# Designing a minibinder against an HTH hxlR-type domain-containing protein

This site asks a small binder to handle two kinds of chemistry at once. The target, an HTH hxlR-type domain-containing protein, presents a mostly helical surface where a patch of leucine, isoleucine, valine and proline gives way to polar and charged side chains. A binder has to cover the greasy part without stranding polar groups away from water or a hydrogen-bond partner.

Target sequence: MNAIALFPPPPSLEGPFDATKCPVRDVLDQIGDKWTLLILLTLIPGPSRFSAIQRAVPDISKRMLTQTLRNLERNGMITRKVYATKPPSVEYALAKLGVALLGPVSQLLNWAGEHHADIRTARERFDRAQTAGLMEANDPIA

Starting minibinder, 66 residues: STAALIELMRELLPMLAQIMRNMRRGGATDDEEGRAFLRFLRKVYRASQRRLPELKEQLAEEEAQQ

Folding the sequences together gives this model.
């Protein structure tokens, strides 16, 4: 018996289960994009204007920052406040739910920081094996 | 509230410091992307440190107006 036979195929979702209502998937979708966590981190020191956030997050476009801030506000992670100045000024700040999210996120970042060398070593080992296998696998076997 | 922001800073500052220590220890600074992220976290950390005494003064002002 090979290793594949010892691990049955993963179970699949069948029947009336609606995976789109899964709260874990919903949260992972929120925090899994490139910009969301960086923007939340920039707001830790306090409220910030759009231009200050853009300067703190390199390579983000105005369109992408606008979209990400809208999503964060829609999901309750930040608040948007308009001050009656001339012209009106707008600031973004962490909402209570965004603050609460940073606890679990910091644990993930701690793990990532602690194990990054291990991940890189595993990646390098895999890449070396793929190069050696590629040279042997150039034979077109089905 | 001001008191809630102070508690936030008191929780998040040690977390940021620990993340930065783990990145240095775990080899995340061996490449430029890791070094860039560490610099970003340090900026966030220092800005938060500067904000904390301002929040404490603001809270004292609010409590005096009570």

All structures and binding effects here come from computation, and experiments would be needed to confirm them.

At the start, the binder's first helix runs along the target from Val99 to Ala117 and also touches Ile44 and Pro45. The binder's loop meets target His116 and Arg120, and its second helix covers target Leu38, Leu41, Thr42, Ile44 and Pro45. Each round applies one or more swaps to the incumbent, the best design so far, and compares the result with it.

## Round 1: M9Q

With M9Q, predicted binding is stronger. Binder Met9, in the first helix, rests against target Pro45. Gln9 keeps that contact and adds a hydrogen bond to the backbone of target Ile44. The amide plausibly helps by satisfying a backbone group that methionine cannot, although new contacts also appear elsewhere, including a hydrogen bond from binder Asp31 to target His116. The swap is kept.

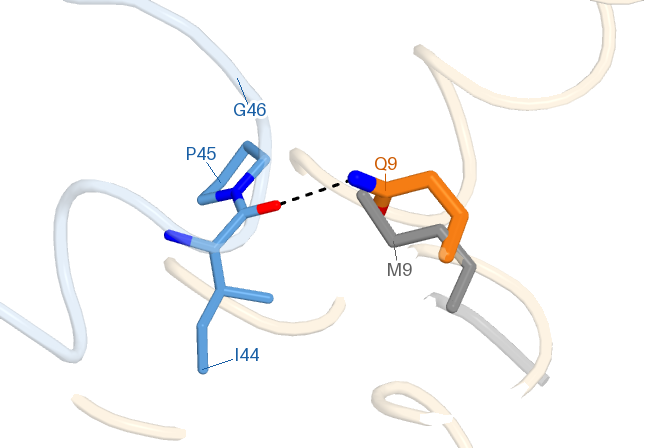
M9Q, with the old side chain in gray, the new one in orange, and target Ile44, Pro45 and Gly46 in blue. These views use one predicted model apiece and draw its polar contacts as dashes; some don't hold up in repeat predictions, and the text doesn't count them.

## Round 2: F37I/F40Y

F37I/F40Y scores far below the incumbent. In the second helix, binder Phe37 had covered target Leu38 and Leu109, while binder Phe40 lay against target Leu38, Leu41 and Thr42. The variant cannot be placed reliably on the target, so there are no new contacts to interpret. Disrupted hydrophobic packing is a reasonable guess, but neither swap can be singled out, and both are dropped.

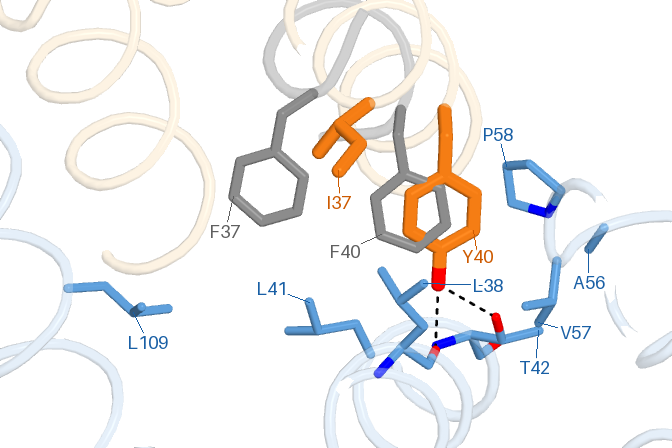
F37I/F40Y, with target residues including Leu38, Leu41, Thr42 and Leu109.

## Round 3: L5E

L5E strengthens predicted binding. Neither leucine nor glutamate at this first-helix position holds a lasting contact with the target, and some packing is lost elsewhere, including binder Gln9 against target Pro45. The contacts do not explain the gain. Glu5 joins Gln9 in the incumbent.

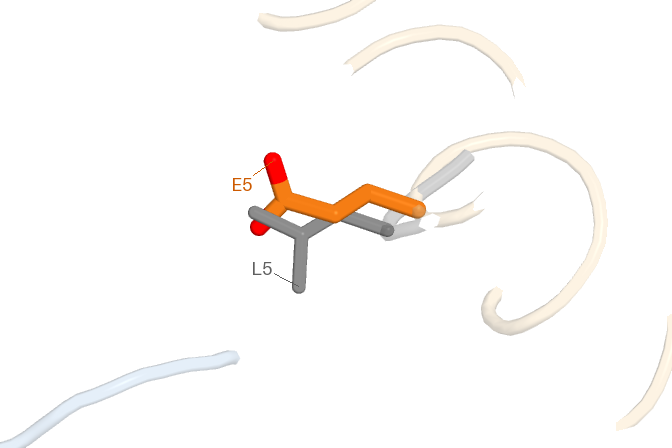
L5E, with no target residue near enough to draw.

## Round 4: M23Y

M23Y leaves predicted binding about unchanged. Binder Met23, late in the first helix, only grazes target Gly113, whereas Tyr23 lies across target Ala112 and Gly113. Such small residues leave room for a ring against the helix, but the added contact brings no clear benefit here. The binder retains Met23.

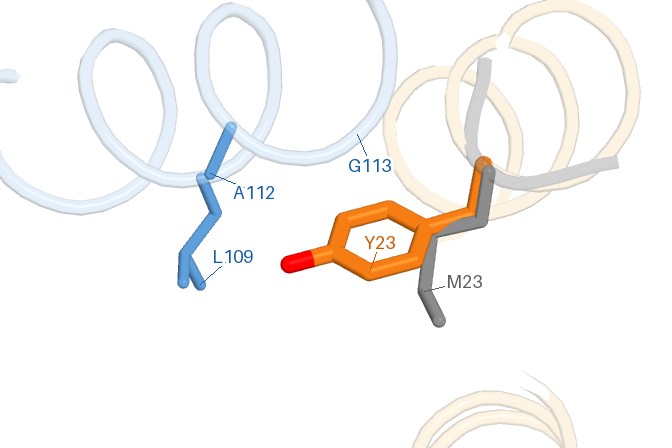
M23Y beside target Leu109, Ala112 and Gly113.

## Round 5: F37R

Predicted binding is much weaker with F37R. Binder Phe37 sits against target Leu38 and Leu41, while Arg37 hardly reaches Leu38. Binder Val44 also loses touch with target Ile44. This swap isolates the position, and the likely lesson is that a flexible, charged side chain is a poor substitute for a nonpolar ring on these leucines. It is discarded.

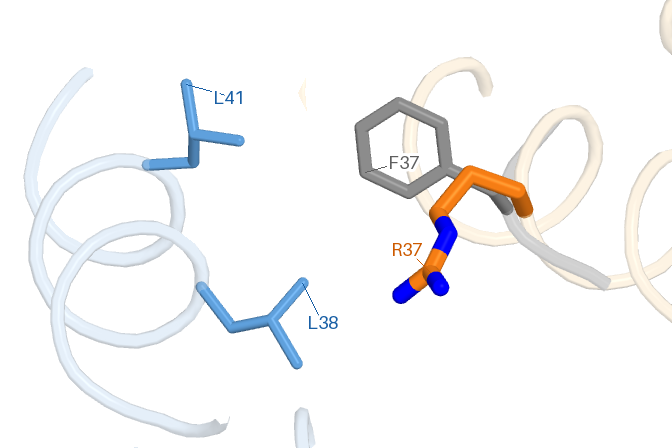
F37R next to target Leu38 and Leu41.

## Round 6: A28L/F40Y

The A28L/F40Y variant scores far below the incumbent. In the binder's loop, Leu28 touches target His116 just as Ala28 does. Binder Tyr40 keeps the contact Phe40 had with target Leu41 and reaches Ala56, but replaces packing on Leu38 and Thr42 with hydrogen bonds to their backbones and to the Thr42 side chain.

Extra hydrogen bonds need not repay the cost of taking a hydroxyl out of water. That may be the trouble here, though the bulkier loop residue could also be responsible. Neither swap is kept.

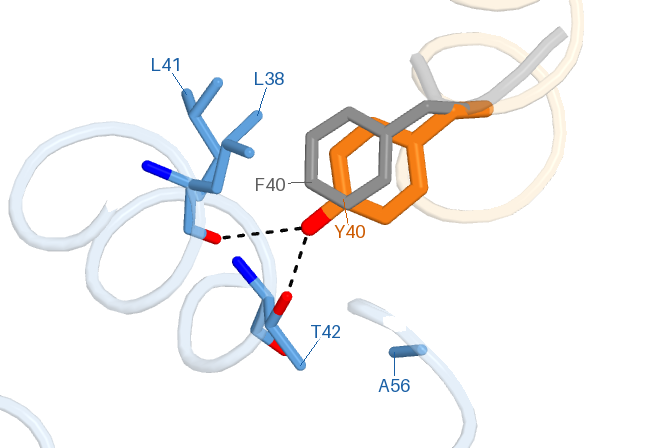
F40Y among target Leu38, Leu41, Thr42 and Ala56.

## Round 7: L12F/M23W

The L12F/M23W variant scores above the incumbent. In the first helix, binder Phe12 retains the leucine's contacts with target Ile44 and Leu102 and extends to Val99. Where binder Met23 merely brushed target Gly113, Trp23 covers target Ala112, Gly113 and His116 and hydrogen-bonds to the backbone of Leu109.

The phenyl ring probably fills the hydrophobic patch more fully, while the indole offers both a broad face and an NH donor. The gain belongs to the pair, and both swaps are carried forward.

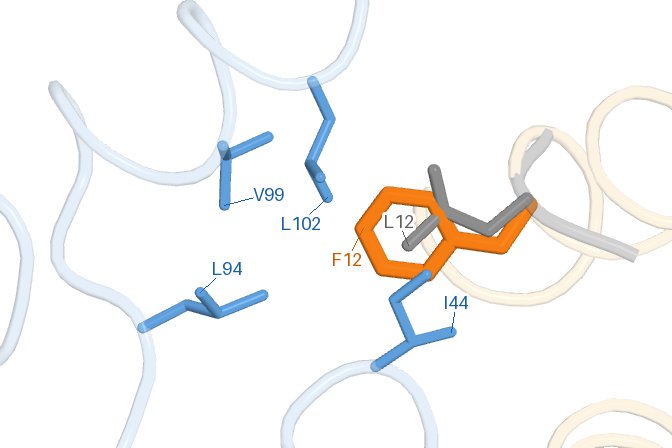
L12F with target Ile44, Leu94, Val99 and Leu102.

## Round 8: E57A

E57A makes no appreciable difference to predicted binding. This second-helix position has no persistent target contact as either glutamate or alanine, which fits the flat result. The incumbent stands.

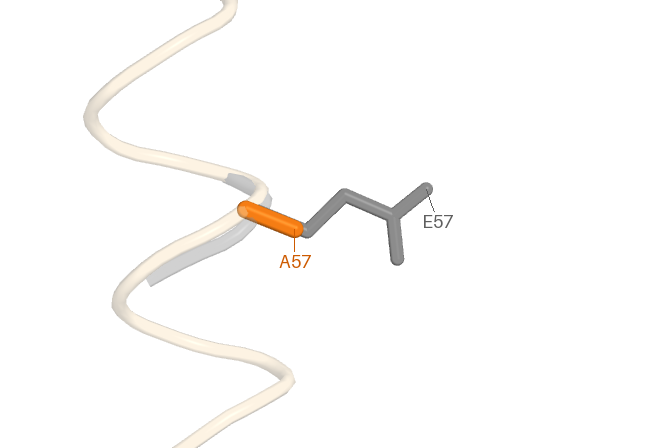
E57A, with no target residue within drawing range.

## Round 9: Q9M/W23S

Q9M/W23S weakens predicted binding. Binder Met9 returns to target Pro45, giving up the glutamine's hydrogen bond to the target Ile44 backbone. Binder Ser23 only skims target Gly113, losing the tryptophan's broad coverage and backbone hydrogen bond. Either loss could account for the decline, and the incumbent keeps Gln9 and Trp23.

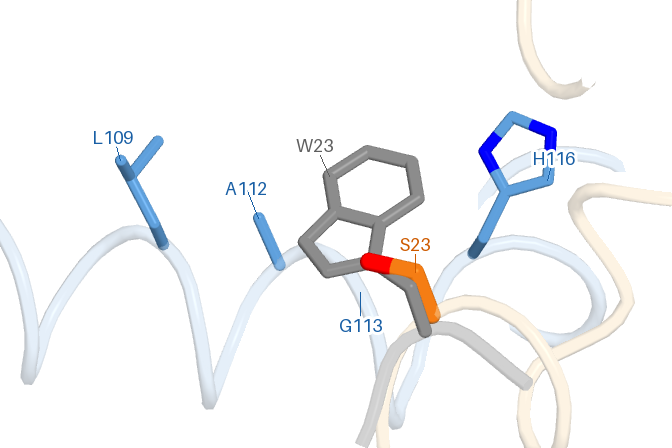
W23S facing target Leu109, Ala112, Gly113 and His116.

## Round 10: G26R

With G26R, the design scores below the incumbent. Binder Gly26, at the end of the first helix, forms a backbone-to-backbone hydrogen bond with target Ala117. Arg26 loses it and makes only glancing contact with target Glu114 and Ala117, while binder Trp23 and Asp31 stop packing against target His116. Glycine probably allows a close approach that arginine obstructs, so it stays.

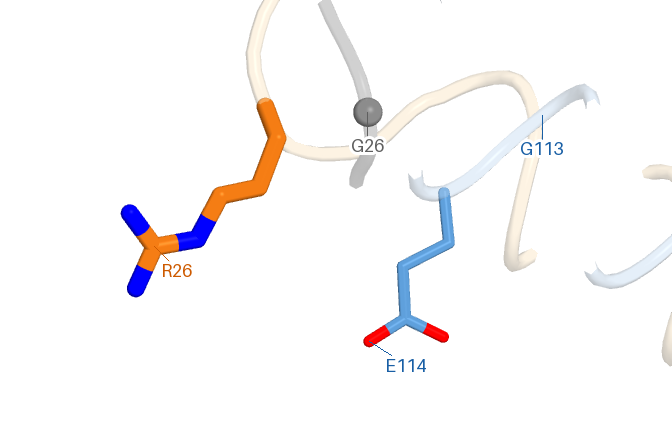
G26R near target Gly113 and Glu114.

## Round 11: E11K/E57A

Predicted binding holds about level with E11K/E57A. Binder positions 11 and 57, in the first and second helices, lack stable target contacts before and after. Binder Phe40 picks up target Ala56 without evident benefit, and the swaps are not adopted.

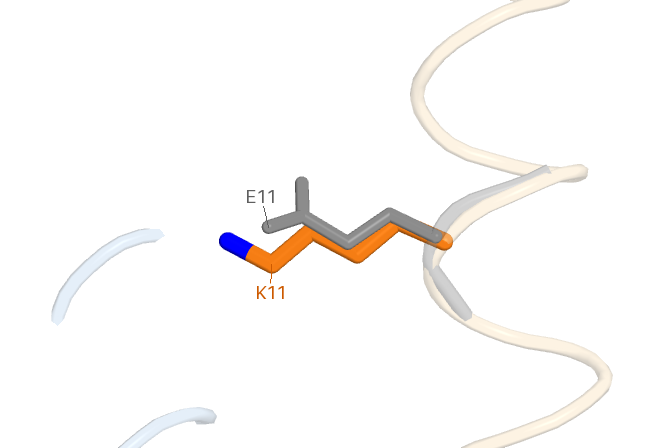
E11K, with no target residue close enough to show.

## Round 12: T29E/A60E

T29E/A60E roughly ties with the incumbent. Neither binder position, 29 in the loop or 60 in the second helix, engages the target steadily with its old or new side chain. The added negative charges seem to find no partner there, and the incumbent is unchanged.

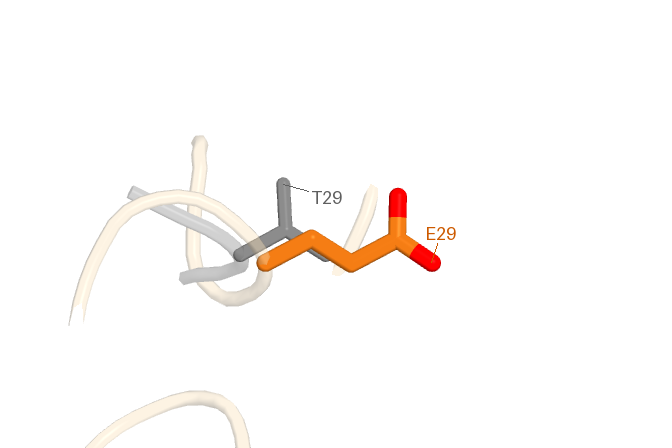
T29E, with the target too distant to draw.

## Round 13: A60E

A60E alone also leaves predicted binding essentially where it was. Binder Glu60, like Ala60, makes no sustained target contact. This argues against large opposing effects having cancelled in the previous round. The swap is set aside.

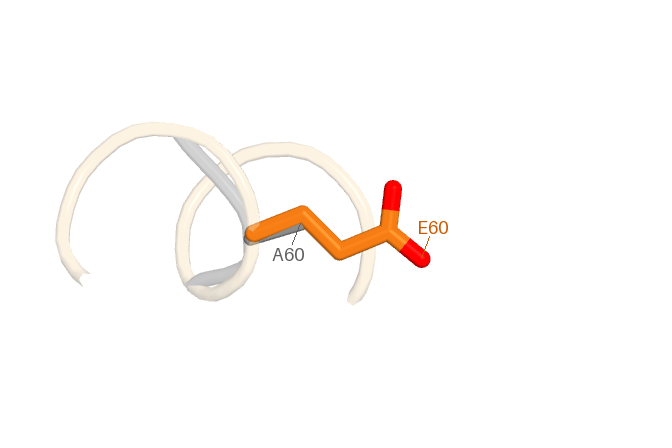
A60E, with no target residue near enough to appear.

## Round 14: W23F/K43G

W23F/K43G scores on a par with the incumbent. Binder Phe23 still covers target Ala112 and Gly113, but lacks the tryptophan's contact with His116 and its hydrogen bond to the Leu109 backbone. Binder Ala28 now packs against target His116, which may compensate. Binder position 43, in the second helix, has no steady contact either way. The indole's hydrogen bond appears dispensable in this combination, but neither swap is retained.

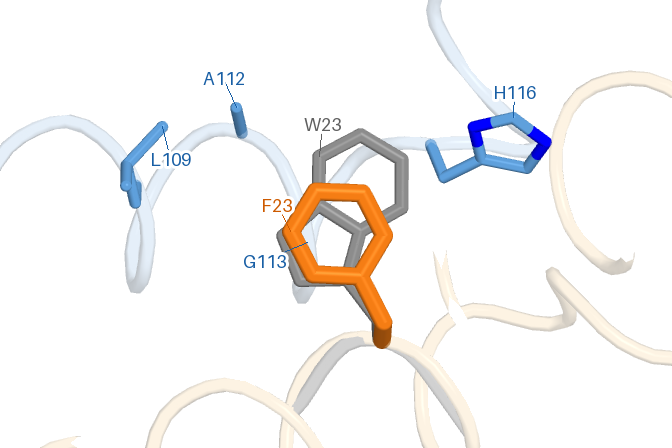
W23F alongside target Leu109, Ala112, Gly113 and His116.

## Round 15: P14A/A60E

Little changes in predicted binding with P14A/A60E. Alanine generally suits a helix better than proline, but binder position 14 in the first helix, like position 60, has no lasting target contact before or after. The incumbent remains.

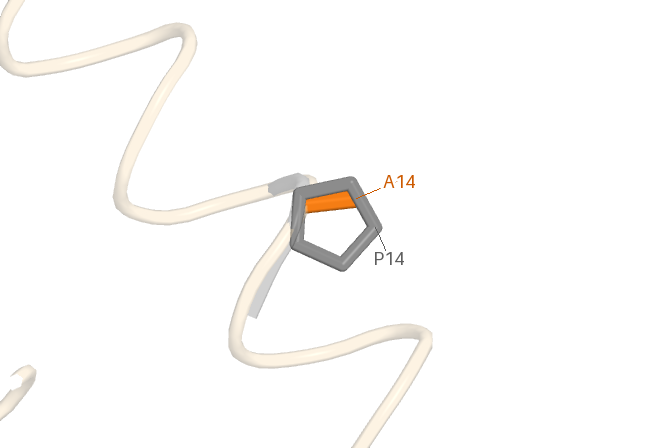
P14A, with no target residue in drawing distance.

## Round 16: M15E/V44F

M15E/V44F makes predicted binding much weaker. In the first helix, binder Glu15 trades the methionine's packing on target Ser106 for a hydrogen bond. In the second, binder Val44 had nestled against target Leu41, Ile44 and Pro45, whereas Phe44 meets target Thr42, Pro45 and Ala56. Binder Phe12 also loses target Val99. A partly buried charge, an oversized ring or both could be to blame, and the pair is rejected.

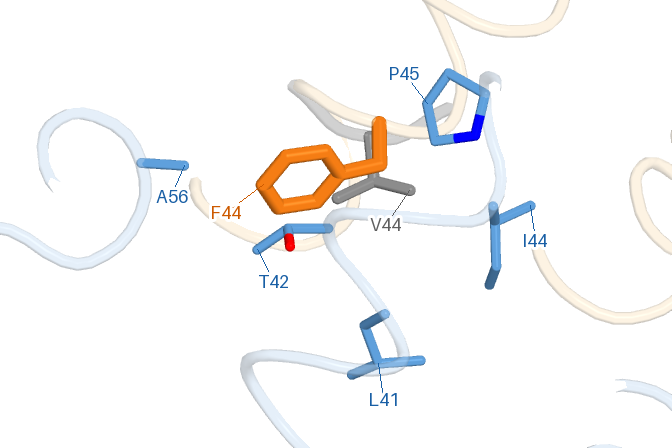
V44F with target Leu41, Thr42, Ile44, Pro45 and Ala56.

## Round 17: E57A/A60E

Combined as E57A/A60E, these swaps score about even with the incumbent, as each does alone. They move a negative charge along the binder's second helix between positions with no regular target contact. Neither is carried forward.

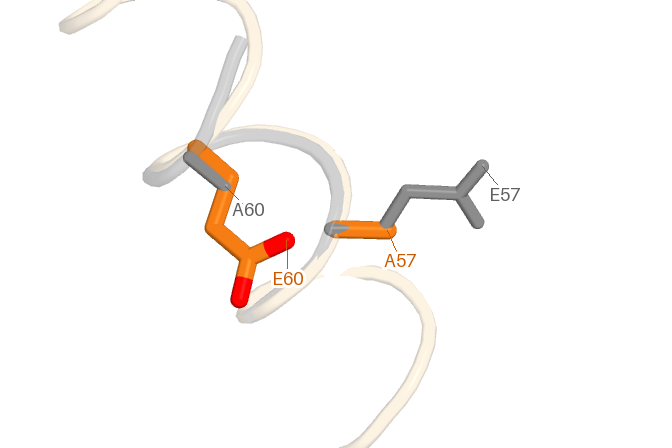
E57A/A60E, with no target residue close enough to include.

## Round 18: A28Q

Predicted binding is weaker with A28Q. Binder Ala28 lightly touches target His116 from the loop. Gln28 presses against target Gly113 and hydrogen-bonds to its backbone and to Arg120, but binder Trp23 loses its packing on target Ala112 and His116. The longer side chain may be competing with the tryptophan for space, so the binder keeps Ala28.

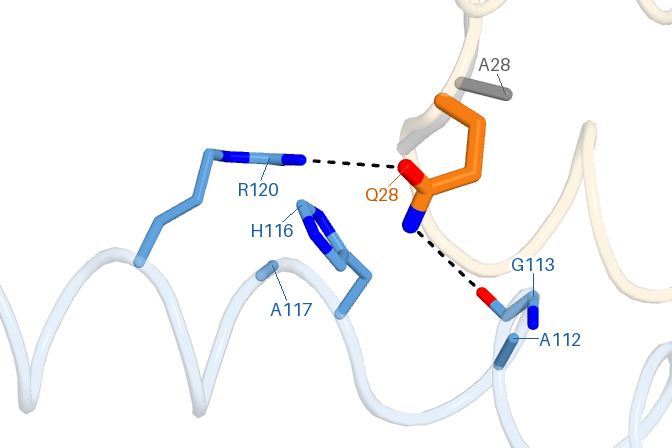
A28Q near target Ala112, Gly113, His116, Ala117 and Arg120.

## Round 19: S48F

S48F scores far below the incumbent. Binder Ser48, in the second helix, scarcely meets target Ile44 and Pro45, while Phe48 lies against both. Although the binder's loop gains polar contacts with target Arg120, binder Gln9 loses its hydrogen bond to the target Ile44 backbone, and binder Asn22 and Trp23 lose some packing. The ring plausibly crowds the glutamine and shifts the fit. The swap is dropped.

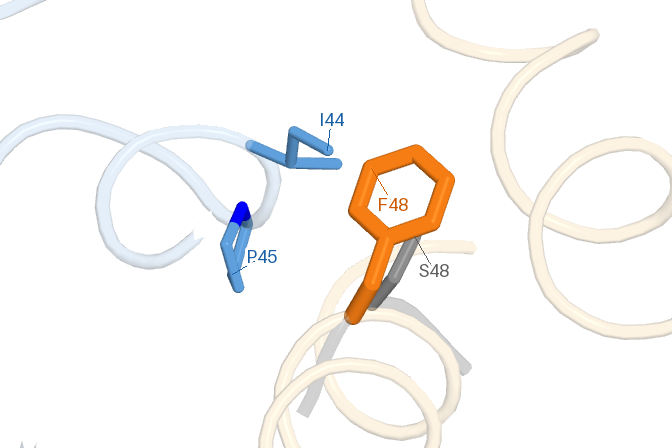
S48F against target Ile44 and Pro45.

## The resulting design

The best design overall is the one from round 7. It carries L5E/M9Q/L12F/M23W, and its predicted binding is far stronger than the starting design's, with a confidently modelled interface.

Final sequence: STAAEIELQREFLPMLAQIMRNWRRGGATDDEEGRAFLRFLRKVYRASQRRLPELKEQLAEEEAQQ

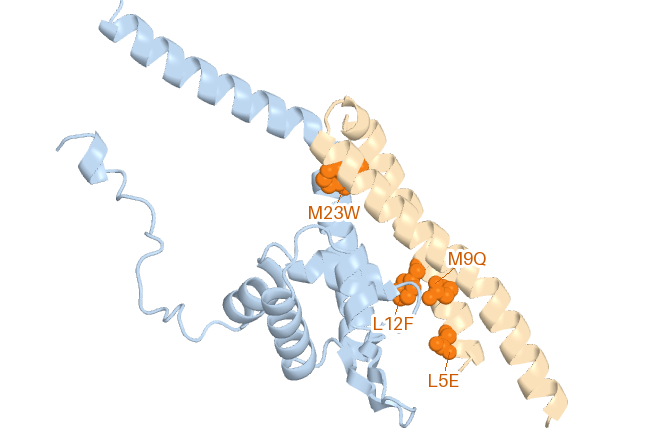
The whole final complex, with the target in pale blue, the binder in pale orange and side chains that differ from the start as orange spheres.

## What this target wants from a binder

The predictions favor nonpolar side chains over the target's hydrophobic patch. Binder Leu8, Phe12 and Leu16 together cover target Ile44, Val99 and Leu102, while binder Phe37, Phe40, Val44 and Ala47 cover the surface from target Leu38 to Pro45. At the edge, binder Gln9 is preferred to methionine and offers an amide to the target backbone.

Toward the polar end, binder Met15 and Ile19 rest on target Ser106, binder Asn22 hydrogen-bonds to target Asn110, and binder Asp31 pairs with target His116 and Arg120. The favored designs lay an aromatic residue at binder position 23 over target Ala112 and Gly113, although tyrosine alone brings no gain. They also keep binder Gly26 and Ala28 small.

The predictions argue against arginine at binder positions 26 and 37, glutamine at 28 and phenylalanine at 48. F37I/F40Y, A28L/F40Y and M15E/V44F are strongly disfavored as pairs. Most swaps away from the interface change little, with L5E the unexplained exception. Within it, a new contact is best judged alongside the contacts it displaces.